# Substitutions in a minibinder against a Streptomyces ATPase domain protein

The target is a histidine kinase/HSP90-like ATPase domain-containing protein from Streptomyces, or possibly one domain of it.

Target sequence: MTFAPLALPPPPAALTLERRLTIRSLLPPRDAQAARIQALTCMATFGWPDPLGLAVATVDHLVRNASQFGRCADKEIGLRIARTEADDLLIDVTDHNPEFPSFEQAAAGFLGKGLWRIAQYGGVVSWHPHECGLGKTVRAVLRGDRS

Starting binder sequence: MKEEALKILRKTLKEFKELLKKYPKFKKPHKHLIKVAKYAINESKQDVSDEEILEYVKIAINLLKKSIKEIKNS

Here is the predicted structure of the unmutated complex.
Amino acid sequence: MTFAPLALPPPPAALTLERRLTIRSLLPPRDAQAARIQALTCMATFGWPDPLGLAVATVDHLVRNASQFGRCADKEIGLRIARTEADDLLIDVTDHNPEFPSFEQAAAGFLGKGLWRIAQYGGVVSWHPHECGLGKTVRAVLRGDRS
Amino acid sequence: MKEEALKILRKTLKEFKELLKKYPKFKKPHKHLIKVAKYAINESKQDVSDEEILEYVKIAINLLKKSIKEIKNS
Repeated sequence: MTFAPLALPPPPAALTLERRLTIRSLLPPRDAQAARIQALTCMATFGWPDPLGLAVATVDHLVRNASQFGRCADKEIGLRIARTEADDLLIDVTDHNPEFPSFEQAAAGFLGKGLWRIAQYGGVVSWHPHECGLGKTVRAVLRGDRS
Repeated sequence: MKEEALKILRKTLKEFKELLKKYPKFKKPHKHLIKVAKYAINESKQDVSDEEILEYVKIAINLLKKSIKEIKNS
């Protein structure tokens, strides 16, 4: 049994706002910087409350991983940022590598704290390969501020 | 320059906060922009490039000014 079974994402709450973006991949630090700027813009426009730092860090980590391991050289990284009616923030990053064999280890914190940190704040991370076999989407769902 | 942009952001944020005190009914739909502005200011104190800080500050200023205009036109 997994630590968090790909804790079936809650049934999709309706999205109140959504932004879909692409990043032409060059180098991981540049791709991640572009993603961070876009994430802050989206969250500020959506009215996403705290914690902005976690959300920006999550986008940074997912896009950096896509840039580094997603077979994105000279291709585009897909980035989707959405707010649900439950005030959750949904972040999808799409790349061109249909495999994520280390996902369970990464989510559990054995390969660094990037994905693990999301669960510590009550969030959920998942992924799925695309049916076409040419890429994958990694999803983070972050809870809004409950205080 | 980053320092000049931060000065403008702080001035705009101060105006925004005063406007929300004067018109409390606009507080709930607009108050998240205080957190956006504070995020930009806090990141300027970290090891973040001036280029990135300027983009954060521009985002915050533009949205604060848009909100100020909307409140004043209501």

No binder here has been made or tested; all structures and binding effects are computed predictions.

## Trial 1

Problem. The starting binder is the first reference. Its K35 forms a salt bridge with target D50, while its E43 has no steady target contact. Predict the effect of K35F with E43S on complex formation.

Solution. Complex formation is predicted to be disfavoured, so the reference stays. No reliable bound structure emerges. Losing the charge pair may contribute, but the two substitutions are not separated here.

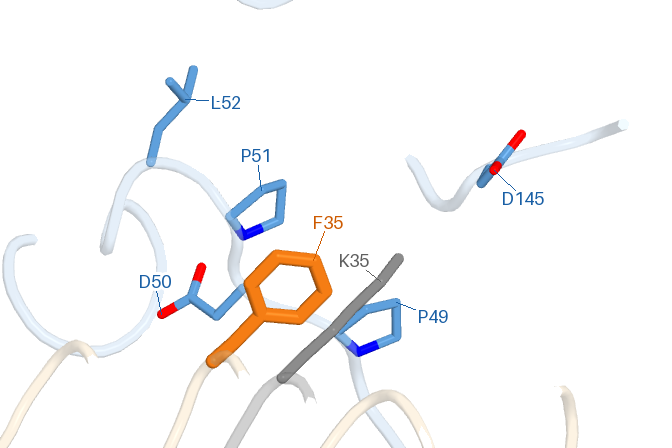
K35F near target P49, D50 and P51, with the old side chain gray, the new one orange and target residues blue. Here and below, any dashes link polar atoms that lie close in one sampled model; the description keeps to bonds found in a majority of the models.

## Trial 2

Problem. On binder helix 4, E55 rests against target I37 and I59 against target T41. True or false: E55L with I59A weakens predicted binding.

Solution. True, predicted binding becomes far weaker, and both are dropped. The binder cannot be placed with confidence. Alanine may leave a gap beside target T41, or binder position 55 may need a polar tip.

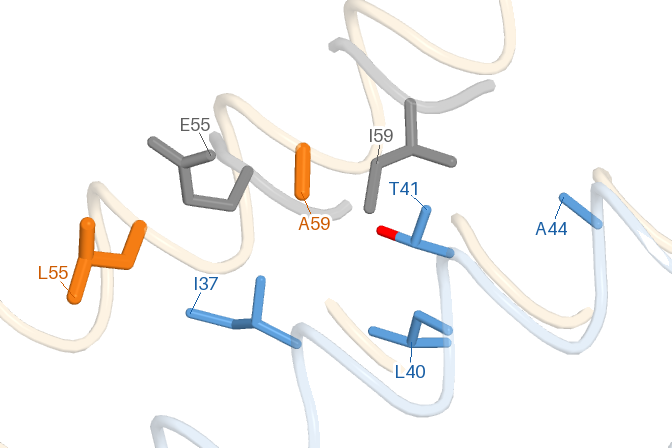
I59A and E55L with target I37, L40, T41 and A44.

## Trial 3

Problem. K35F alone replaces the binder lysine paired with target D50. Is it a predicted gain-of-affinity substitution?

Solution. No, computed affinity falls sharply, and the reference stands. The bound arrangement is uncertain, but this design plausibly depends on the salt bridge, which an uncharged ring cannot form.

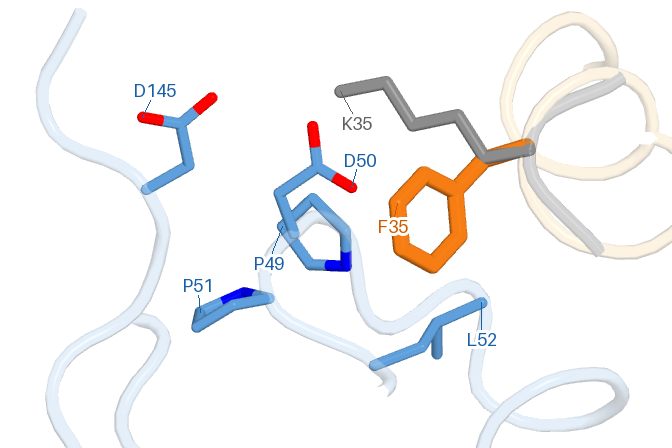
K35F overlaid on the reference pose, near target P49, D50 and P51.

## Trial 4

Problem. On binder helix 3, L33 grazes target A44, and Y39 lies against target L40, L52 and V56. May I ask whether L33I with Y39F reduces the binder's hold?

Solution. No, the predicted hold becomes firmer, and this variant is the new reference. Binder F39 keeps the same partners, I33 has no steady contact, and I59 now also reaches target L40. This hydrophobic patch probably prefers a ring without a hydroxyl, although either substitution could be responsible.

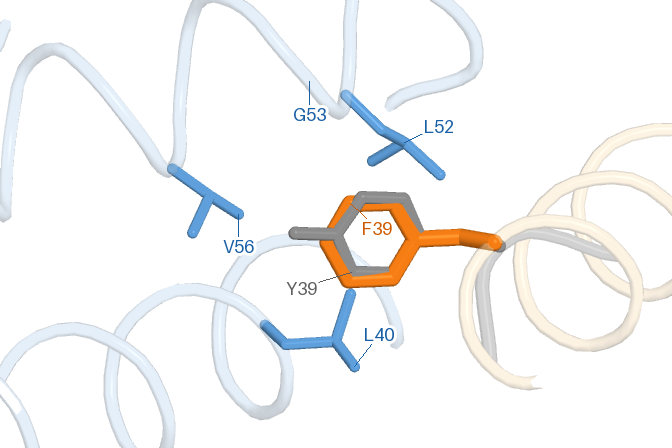
Y39F with target L40, L52, G53 and V56.

## Trial 5

Problem. Binder I34 has no lasting target contact; K35 now touches target P49 as well as pairing with D50. Predict the effect of I34V with K35F on complex formation.

Solution. Complex formation is predicted to be strongly disfavoured, and neither is kept. There is no dependable structure to inspect, but the lost salt bridge is again a likely cause.

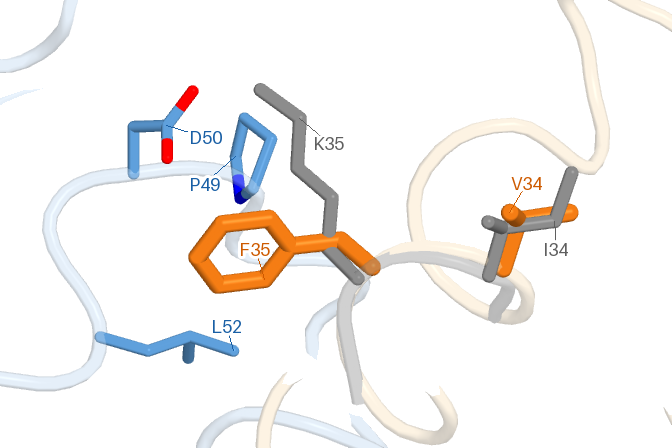
K35F and I34V overlaid on the reference pose, near target P49, D50 and L52.

## Trial 6

Problem. Binder K35 contacts target P49 and D50, while L63, on binder helix 4, leans on target A44. True or false: K35F with L63A weakens predicted binding.

Solution. True, modelled binding is much weaker, so the reference stays. No convincing complex emerges. Since K35F was harmful alone earlier, this pair says little about L63A.

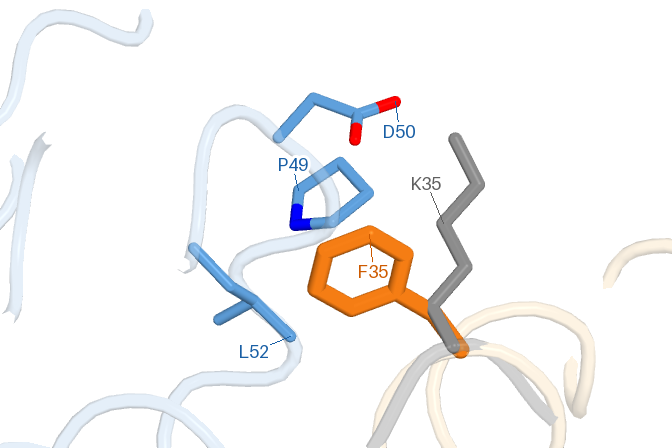
K35F overlaid on the reference pose, beside target P49, D50 and L52.

## Trial 7

Problem. K35F is tried alone on the reference carrying I33 and F39, removing the lysine beside target P49 and D50. Does predicted affinity rise?

Solution. No, predicted affinity drops steeply, and the lysine stays. The binder's placement is unresolved. The changes from trial 4 apparently cannot make up for the missing charge pair.

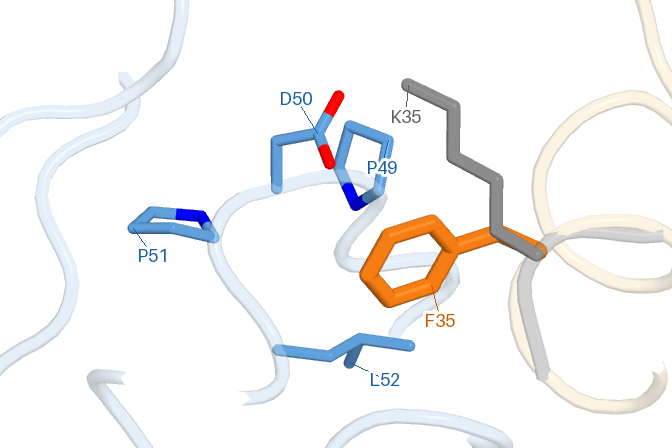
K35F overlaid on the reference pose, with target P49, D50, P51 and L52.

## Trial 8

Problem. Binder H32 sits against target loop residues G47 and P49, and binder E55 against target I37. Does H32S with E55V loosen the binder's hold?

Solution. Yes, the predicted hold is greatly reduced, and both are discarded. The new contacts cannot be trusted. Serine may be too short to reach the loop, and β-branched valine is less suited to a helix than glutamate; either could matter.

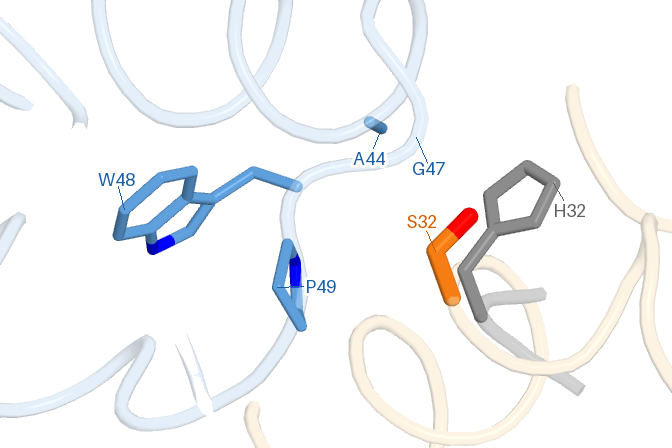
H32S with target A44, G47, W48 and P49.

## Trial 9

Problem. L63A alone shortens the binder leucine resting on target A44. Predict its effect on complex formation.

Solution. Complex formation is predicted to be strongly favoured, and this variant becomes the reference. Binder A63 only brushes target A44, so added contact does not explain the gain. Perhaps leucine crowds the interface, and the small, helix-friendly alanine lets the surfaces settle together.

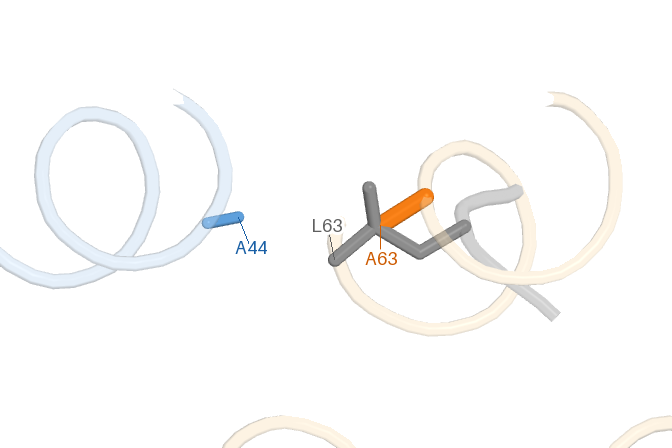
L63A beside target A44.

## Trial 10

Problem. V36, on binder helix 3, nestles against target L40 and A44. True or false: V36Y weakens predicted binding.

Solution. True, binding is computed to be far weaker, and valine is retained. No reliable placement is found. Tyrosine is probably too bulky for a spot so close to the target helix.

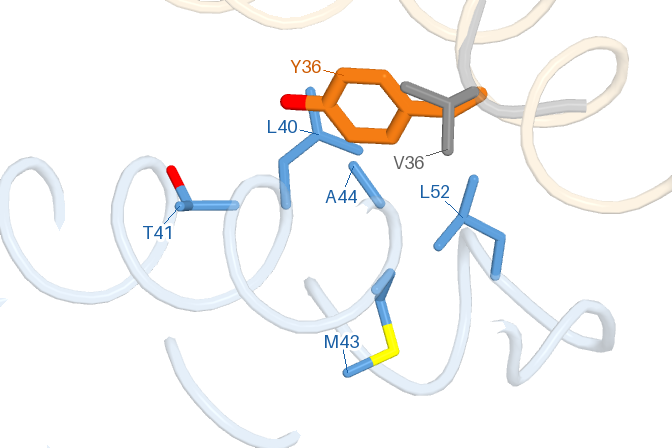
V36Y overlaid on the reference pose, near target L40, M43 and A44.

## Trial 11

Problem. Binder H32 now touches target A44 and G47 and hydrogen-bonds to the A44 backbone. Is H32Y expected to raise affinity?

Solution. No, expected affinity falls greatly, so histidine stays. Binder Y32 touches the same residues but lacks the hydrogen bond. This suggests that a ring is insufficient here without a well-placed polar atom.

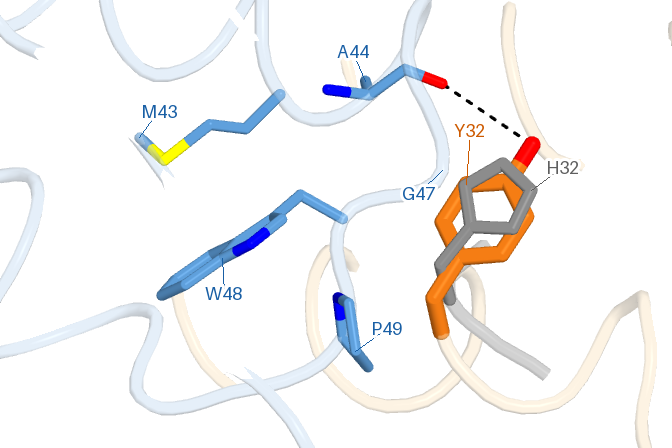
H32Y with target A44, G47 and P49.

## Trial 12

Problem. Binder K38 has no steady partner on the target, while F39 covers target L40, L52 and V56. Might K38E with F39Y reduce the binder's hold?

Solution. Yes, the modelled hold is much reduced, and the reference stands. Binder E38 makes no steady contact, Y39 keeps target L40 and V56 but loses L52, and binder K35 loses its packing against target D50. A poorly accommodated hydroxyl would agree with trial 4, though the charge reversal could contribute.

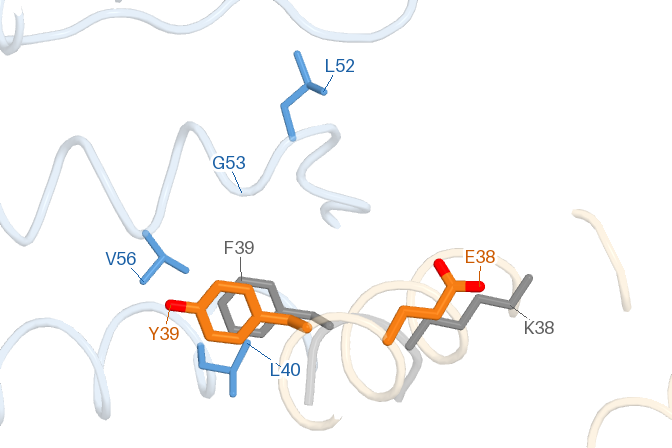
F39Y and K38E with target L40, L52 and V56.

## Trial 13

Problem. Binder F39 meets target L40, L52 and V56, and binder E55 meets target I37. Predict the effect of F39V with E55Q on complex formation.

Solution. Complex formation is predicted to be heavily disfavoured, and neither carries forward. The bound geometry is uncertain. Valine may be too small to cover the hydrophobic patch, but its effect is not separated from that of E55Q.

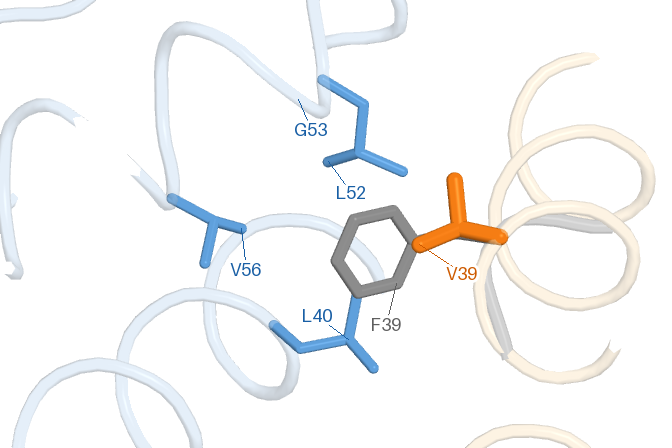
F39V overlaid on the reference pose, near target L40, L52 and V56.

## Trial 14

Problem. K31, on binder helix 3, makes only glancing contact with target D145. True or false: K31Q weakens predicted binding.

Solution. False; predicted binding barely shifts, and the reference is kept. Binder Q31 has no steady target contact, suggesting that the lysine's marginal interaction adds little.

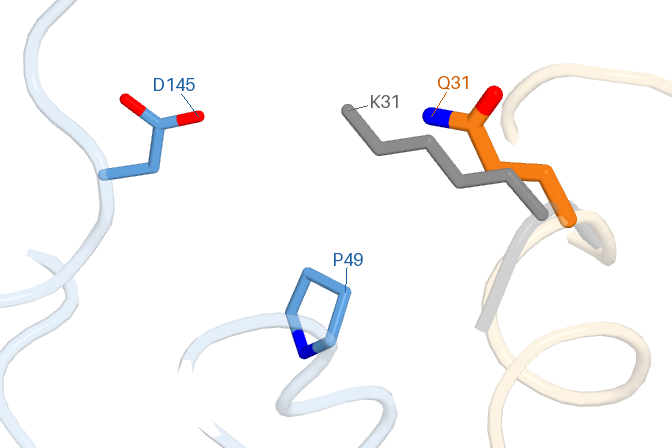
K31Q with target P49 and D145.

## Trial 15

Problem. Binder E52 hydrogen-bonds to target Q33 and forms a salt bridge with target R36. Binder I59 fits against target L40 and T41. Does E52Q with I59F bring a predicted gain in affinity?

Solution. No, computed affinity is far lower, and both are dropped. No trustworthy complex results. Neutralizing E52 removes its charge pairing, while phenylalanine may overfill the space at position 59; either could account for the loss.

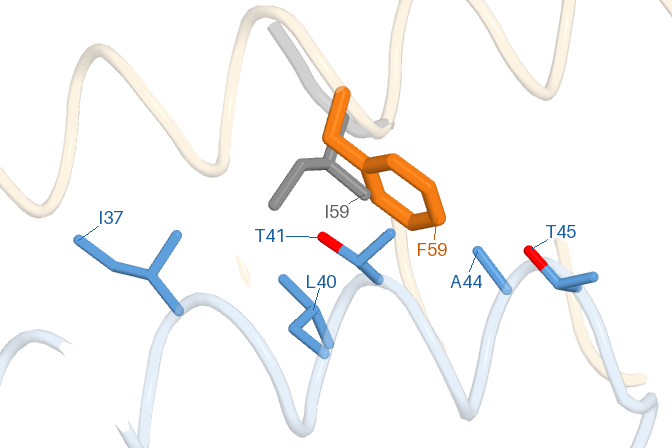
I59F overlaid on the reference pose, near target I37, L40, T41 and A44.

## Trial 16

Problem. Binder K35 forms its salt bridge with target D50, and binder E55 lies against target I37. May I ask whether K35F with E55Q reduces the binder's hold?

Solution. No, the predicted hold becomes firmer, and this is the new reference. Binder F35 lies along target P49, D50 and P51, where the prolines offer nonpolar surfaces for its ring. Binder Q55 keeps target I37 and adds a hydrogen bond to target Q33. Elsewhere in the binder, V36 gains target M43 and Y56 hydrogen-bonds to target R36, while F39 loses target L52 and I59 loses target T41.

This variant differs from that of trial 6 only by E55Q, so glutamine makes the difference in that background. Its hydrogen bond may support a slightly shifted fit that accommodates F35. Whether F35 itself improves on lysine alongside Q55 is not isolated.

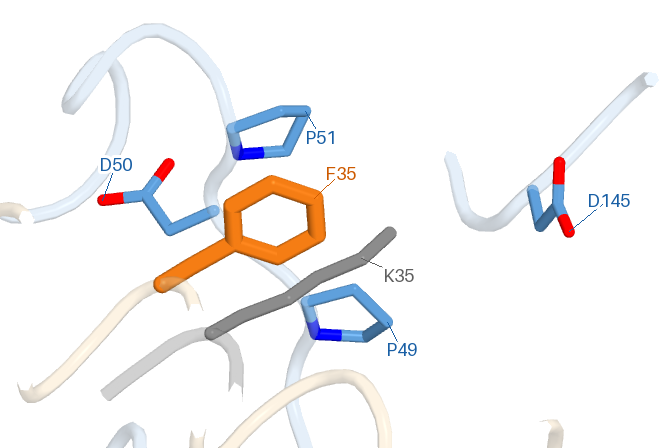
K35F with target P49, D50, P51 and D145.

## Trial 17

Problem. K38 and E43, on binder helix 3, have no steady target contacts. Predict the effect of K38E with E43S on complex formation.

Solution. The pair is predicted to leave complex formation essentially unaffected, and the reference stays. Neither new side chain engages the target. This tolerance of K38E points to F39Y as the likelier cause of the loss in trial 12.

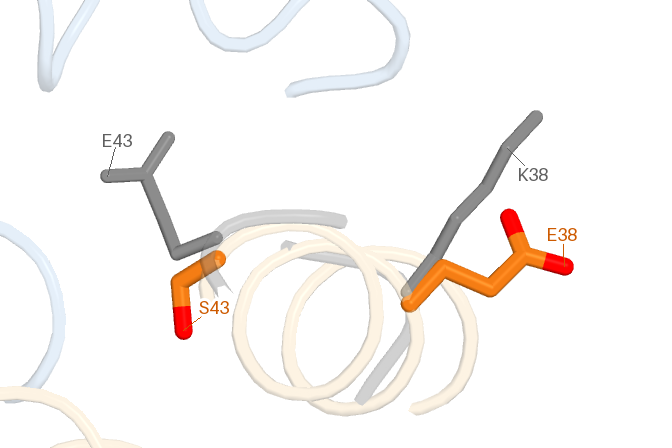
K38E and E43S, with no target residue near enough to draw.

## Trial 18

Problem. Neither binder E43 nor K65, on binder helix 4, consistently touches the target. True or false: E43S with K65E weakens predicted binding.

Solution. False; modelled binding is about the same, and neither is adopted. Both positions still lack steady contacts, which probably explains the tolerance. Binder H32 gains contact with target W48, without evident benefit.

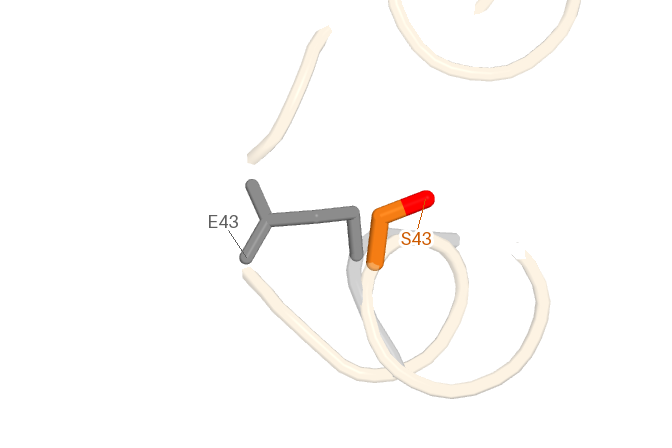
E43S, with no target residue near enough to draw.

## What the predictions favour

The best design is that of trial 16, carrying L33I, K35F, Y39F, E55Q and L63A. It is predicted to bind far better than the start, with a confidently modelled interface.

Final binder sequence: MKEEALKILRKTLKEFKELLKKYPKFKKPHKHIIFVAKFAINESKQDVSDEEILQYVKIAINALKKSIKEIKNS

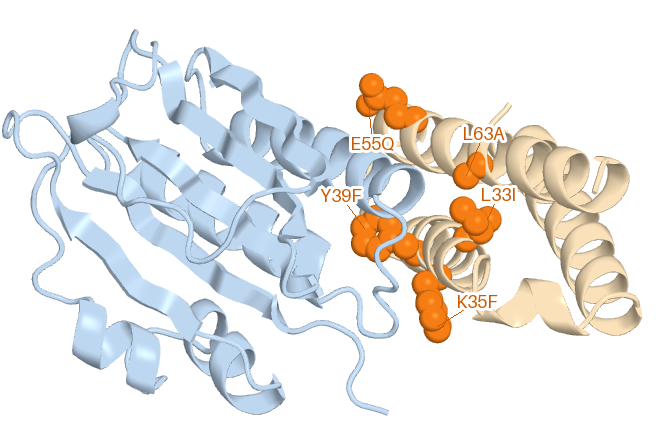
The final complex, with the target pale blue, the binder pale orange and side chains that differ from the start as orange spheres.

On binder helix 3, the predictions favour histidine at 32 to hydrogen-bond with the target A44 backbone, compact valine at 36 against target L40, M43 and A44, and phenylalanine at 39 over target L40 and V56. Position 35 can use lysine to pair with target D50; phenylalanine there succeeds only in designs that also carry Q55.

On binder helix 4, they favour a polar group of E52, Q55 and Y56 around target Q33, R36 and I37, a medium-sized hydrophobic residue at 59 against target L40, and small alanine at 63.

The predictions argue against tyrosine at binder positions 32 and 36. Less certainly, because the substitutions come in pairs, they discourage serine at 32, tyrosine or valine at 39, loss of charge at 52, nonpolar residues at 55, and shrinking or enlarging 59. Binder positions 31, 38, 43 and 65 appear tolerant but offer no clear predicted gain.